Researcher: The target is a Terrabacteria group protein containing the allosteric (dimerisation) domain of 2-isopropylmalate synthase LeuA.

Target sequence: MSARLKLEDVHCTVDGLVTVARVRLSHRGRSASGTASARTTEGIWRHVVAEAALSAVREIIDGNLDVTLDAVAEVGSGRHPIIVVTMAMGRGRNEVFLSGTASLQGDRVAAVAKAVLHGLNRWVEPFLAIAASSSSVGPRPSGPLPRIRSN

Starting nanobody, numbered sequentially: QVQLQESGGGLVQAGGSLRLSCAASGRGGRIFAMGWFRQAPGKEREFVATVILSDGETVYADFVKGRFTLSRDNAKNMVYLQMNSLKPEDTAVYYCGAYVKPNYRTFDSSDPYWGQGTQVTVSS

Modeller: Every structure and change in binding here is computed from predicted interfaces, not measured.

Researcher: The first step is S54R/Y99L. What do those binder residues touch, and what happens?

Modeller: S54 in CDR2 rests against target F97, while Y99 in CDR3 lies against target V75 and hydrogen-bonds to the G76 backbone. The variant ranks lower. It has no reliable placement on the target, so I can only infer a cause: leucine lacks tyrosine's hydrogen-bonding hydroxyl.

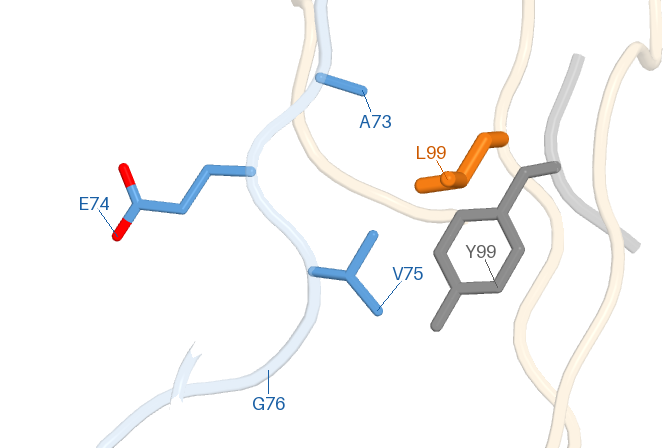
Y99L beside target A73 to G76, with the old side chain gray, the new one orange and target residues blue. Here and below, any dashes link polar atoms that lie close in one sampled model; some don't hold up in repeat predictions, and the text doesn't count them.

Researcher: What about I52L/Y104M?

Modeller: I52 in CDR2 touches target V84 and S99, and Y104 in CDR3 meets target H47. By the model, this design is less likely to bind, so the starting design remains the parent sequence. Its pose is uncertain. Isoleucine's branching near the backbone may fit those target strands better, but neither mutation is tested alone.

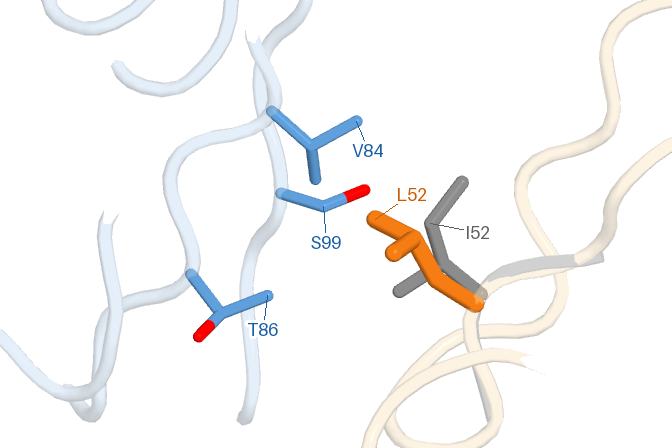
I52L laid onto the earlier pose, near target V84, T86 and S99.

Researcher: Next is G29S/Y104G/R105G/D108N.

Modeller: G29 in CDR1 has no stable contact. In CDR3, Y104 touches target H47, R105 grazes target T41 and I44, and D108 meets target G43 and forms a salt bridge with R46. The ranking is about the same, and the parent sequence stays. The pose shifts, the H47 contact and salt bridge disappear, and binder F32 trades target V84 for A71. Neither lost CDR3 interaction seems essential.

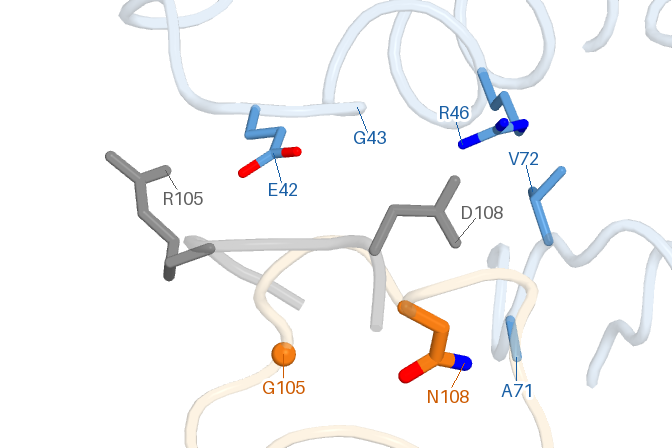
D108N and R105G with target G43, R46, A71 and V72.

Researcher: And A33L/F107Y?

Modeller: A33 in CDR1 makes no lasting contact, and F107 in CDR3 leans on target V72. This pair ranks far higher and becomes the parent sequence. L33 reaches target V75 and V84, plausibly filling hydrophobic space that alanine leaves open. Y107 keeps the V72 contact and adds a hydrogen bond to its backbone. Nearby packing rearranges, and the backbone of binder framework residue R45 bonds to target S77. Either mutation could drive the gain.

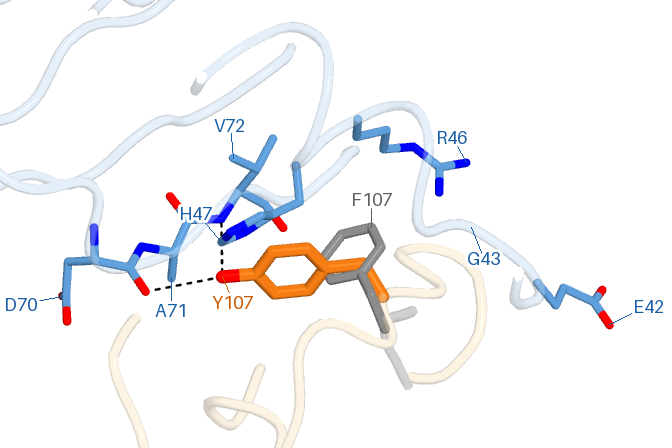
F107Y among target E42, G43, R46, H47 and D70 to V72.

Researcher: How does D55E/T106V fare on that background?

Modeller: D55 in CDR2 hydrogen-bonds to the backbone and side chain of target S99, while T106 in CDR3 brushes target T41 and I44. The model rates the variant much less likely to bind. Yet E55 keeps those bonds and lies along target F97 to S99, and V106 reaches target H47. The contacts don't explain the drop.

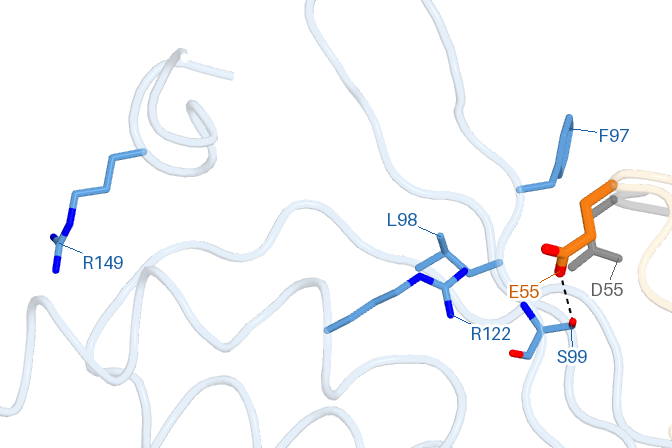
D55E with target F97, L98 and S99.

Researcher: What happens with S54M/D55E/G56I/Y107Q?

Modeller: In CDR2, S54 touches target F97, D55 bonds to target S99, and G56 has no regular partner. Y107 holds target V72. The result ranks far lower. In a shifted pose, M54 and E55 still engage the same strand, but Q107 loses V72. Removing the aromatic ring may hurt, although D55E also appears in the previous drop.

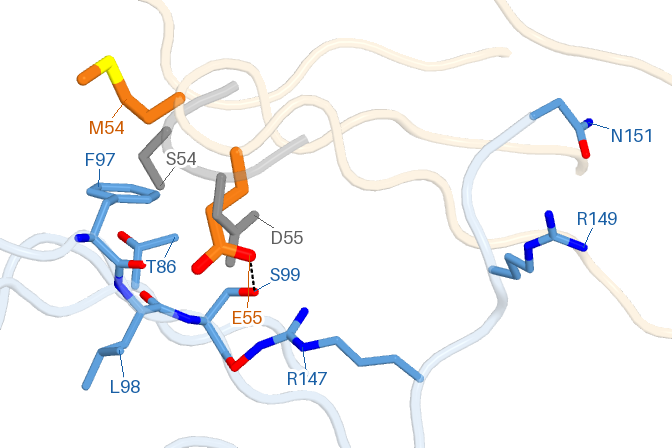
D55E and S54M near target T86 and F97 to S99.

Researcher: Then comes E57T/T58I, also in CDR2.

Modeller: E57 only skims target S99, and T58 has no settled contact. This design is more likely to bind, by the model, and is carried forward. T57 hydrogen-bonds to target S99, while I58 gains no partner. A shorter polar side chain may meet the serine more easily, though an indirect effect of I58 is possible.

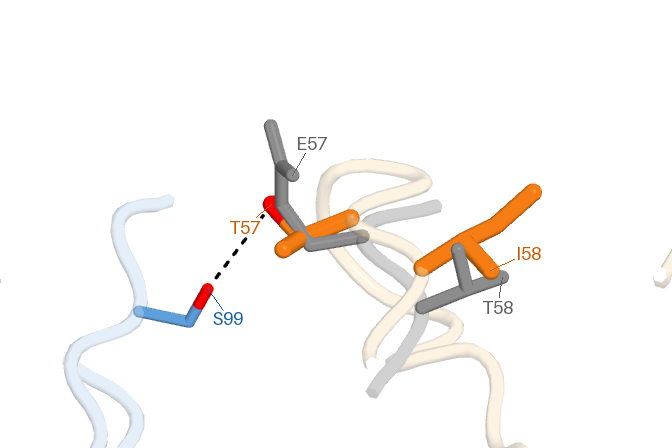
E57T and T58I with target S99.

Researcher: What does P102N/Y104G do in CDR3?

Modeller: P102 lightly touches target A71, and in this parent sequence Y104 has no consistent contact. The rank is essentially unchanged, and the pair is not kept. Neither new residue engages the target, which suggests these positions contribute little here.

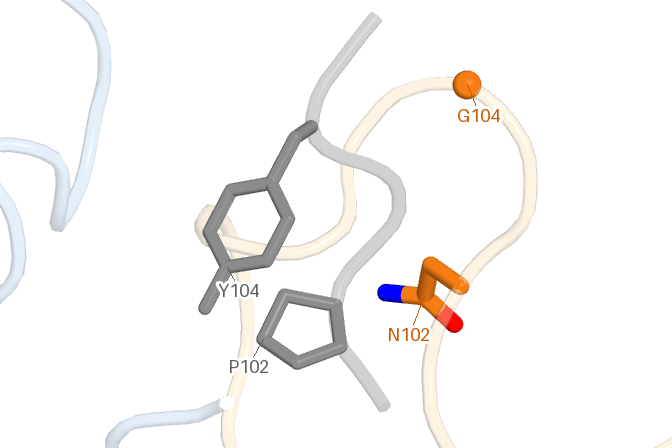
Y104G and P102N, with the old binder laid onto the new pose and no target residue close enough to draw.

Researcher: And L33Q/T57Y?

Modeller: Binder L33 sits against target V75 and V84, and T57 bonds to target S99. Predicted binding becomes far less likely, with no dependable pose. Glutamine would put a polar amide against the valines, and tyrosine may be too large beside S99. Both explanations are inferences.

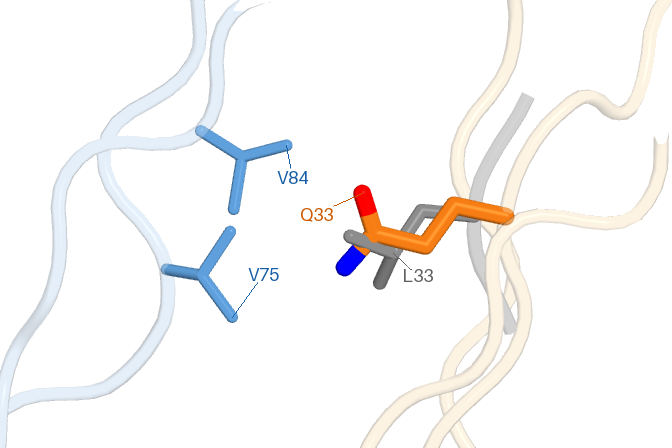
L33Q laid onto the earlier pose, beside target V75 and V84.

Researcher: The next step is I52F/Y99R/Y104T/S109D.

Modeller: Binder I52 contacts target V84 and S99, and Y99 holds target V75 and the G76 backbone. Further along CDR3, Y104 has no firm contact and S109 grazes target R46. The combination ranks far below the parent sequence and cannot be placed with confidence. Phenylalanine might crowd the strands, and arginine would bring charge beside a hydrophobic valine, but the mutations can't be separated.

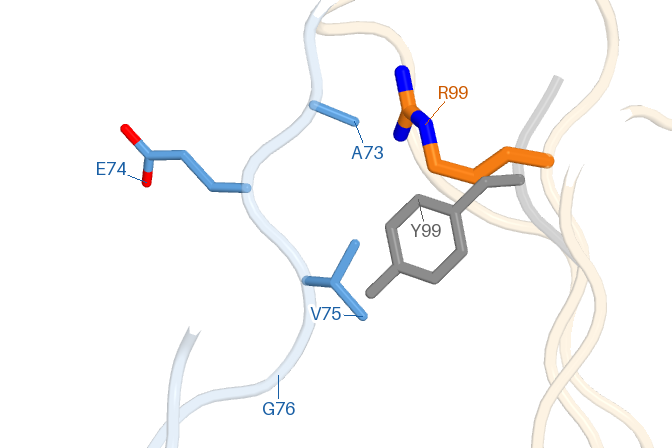
Y99R laid onto the earlier pose, near target A73 to G76.

Researcher: How about F32L/Y99K?

Modeller: F32 in CDR1 covers target A71, A73 and T86, while Y99 again meets target V75 and G76. This one ranks lower. L32 keeps A71 and T86 but loses A73, which K99 touches in place of V75 and G76. Binder framework residue E44 also loses its bond to the target G78 backbone. The aromatic rings probably cover this strand better than their replacements.

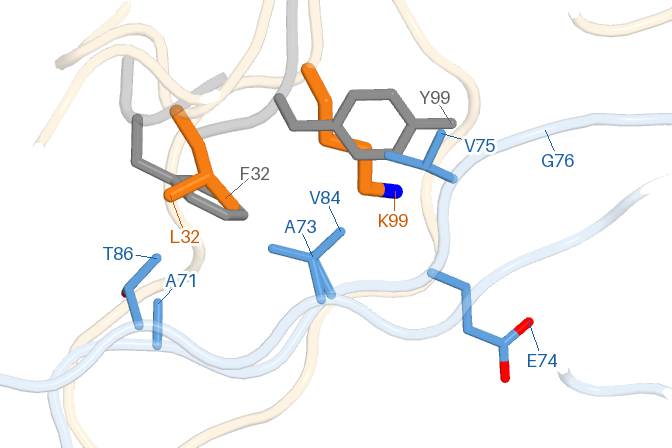
F32L and Y99K with target A71, A73, V75, G76 and T86.

Researcher: What comes of M34I/T57N/D108N/D111S?

Modeller: Only T57 has a steady partner, target S99. M34 in CDR1 and D108 and D111 in CDR3 have none. The design ranks higher and becomes the parent sequence. N57 preserves the S99 bond, and the other new residues still make no lasting contact. Elsewhere, binder V59 gains target T101 and Y107 gains target G43. The loops may settle differently, or shedding negative charge may help, but no single mutation can take the credit.

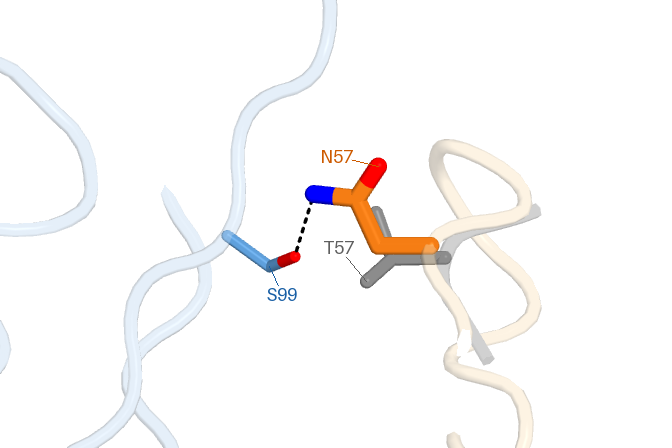
T57N beside target S99.

Researcher: From there, what about S54L/Y99W?

Modeller: Binder S54 rests on target F97, and Y99 retains its target V75 contact and G76 bond. By the model, binding is much less likely. L54 adds target T86, and W99 keeps V75 but loses the hydrogen bond. Binder R45 also loses its backbone pairing with target S77. The larger ring may disturb the fit along that target loop, though L54 could contribute.

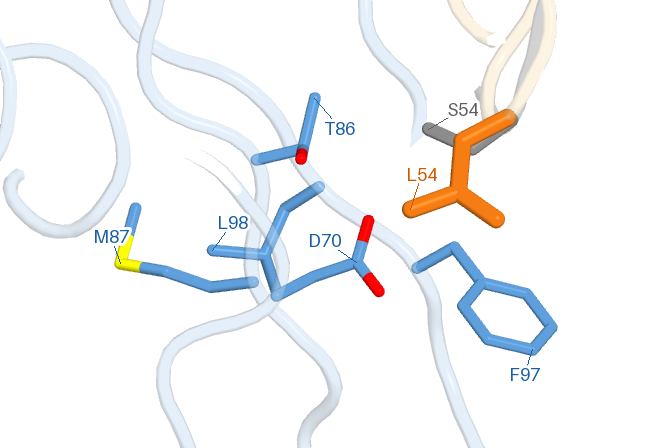
S54L among target D70, T86, M87, F97 and L98.

Researcher: And D55F/Y104R?

Modeller: Binder D55 now touches target F97 as well as bonding to S99, and Y104 is back against target H47. The variant falls far down the ranking. The pose moves, R104 leaves H47, and F55 keeps F97 but has no polar group for S99. The pairing of binder R45 with target S77 goes too. Since earlier steps tolerate losing Y104, I suspect D55F more.

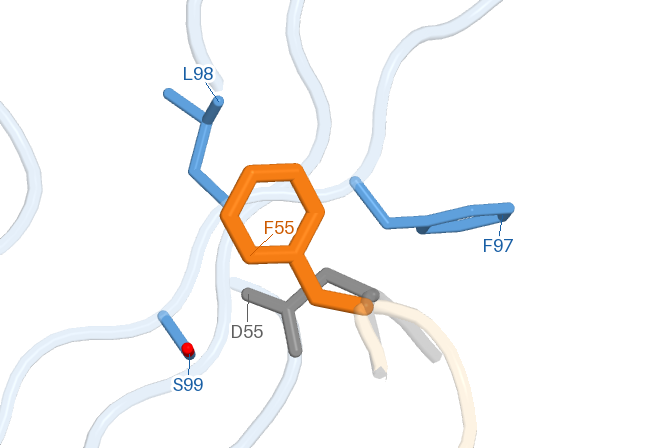
D55F against target F97, L98 and S99.

Researcher: What does D55Q/Y99A give?

Modeller: Binder D55 engages target F97 and S99, and binder Y99 engages target V75 and G76. Replacing both ranks far lower, and no trustworthy pose emerges. Alanine removes the ring and hydroxyl, while glutamine is longer than aspartate and uncharged, so both contact sites may suffer.

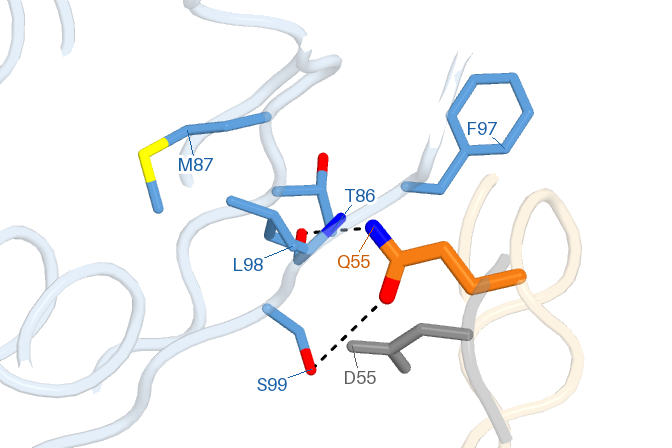
D55Q near target T86, M87 and F97 to S99.

Researcher: Which design is best overall?

Modeller: The one carrying A33L/M34I/E57N/T58I/F107Y/D108N/D111S. It ranks far higher than the start, and its predicted interface is confident.

Final sequence: QVQLQESGGGLVQAGGSLRLSCAASGRGGRIFLIGWFRQAPGKEREFVATVILSDGNIVYADFVKGRFTLSRDNAKNMVYLQMNSLKPEDTAVYYCGAYVKPNYRTYNSSSPYWGQGTQVTVSS

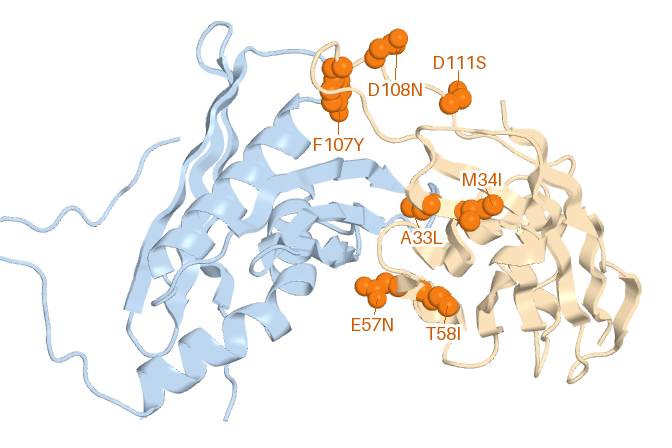
The final complex, with the target pale blue, the binder pale orange and side chains that differ from the start as orange spheres.

Researcher: So what does this target want from a binder?

Modeller: The predictions favor hydrophobic cover for target A73, V75 and V84, supplied by binder F32, L33 and I52. They also favor tyrosine at binder position 99, which combines packing against target V75 with a bond to the G76 backbone. Around target F97 and S99, they prefer compact polar residues: S54, D55, and asparagine or threonine at 57.

An aromatic residue seems to suit binder position 107, although in the final complex Y107 lies against target E42, G43 and I44 rather than V72. The binder framework contributes too: E44 and R45 hydrogen-bond to target S77, and E46 forms a salt bridge with target R79. Binder K101 forms another with target D70. No step tests these framework residues or K101.

The predictions argue against replacing binder Y99 or D55, even conservatively, enlarging S54, reshaping I52 or making position 33 polar, while Y104 and D108 look more forgiving. Because every step combines mutations, each of these preferences remains an inference.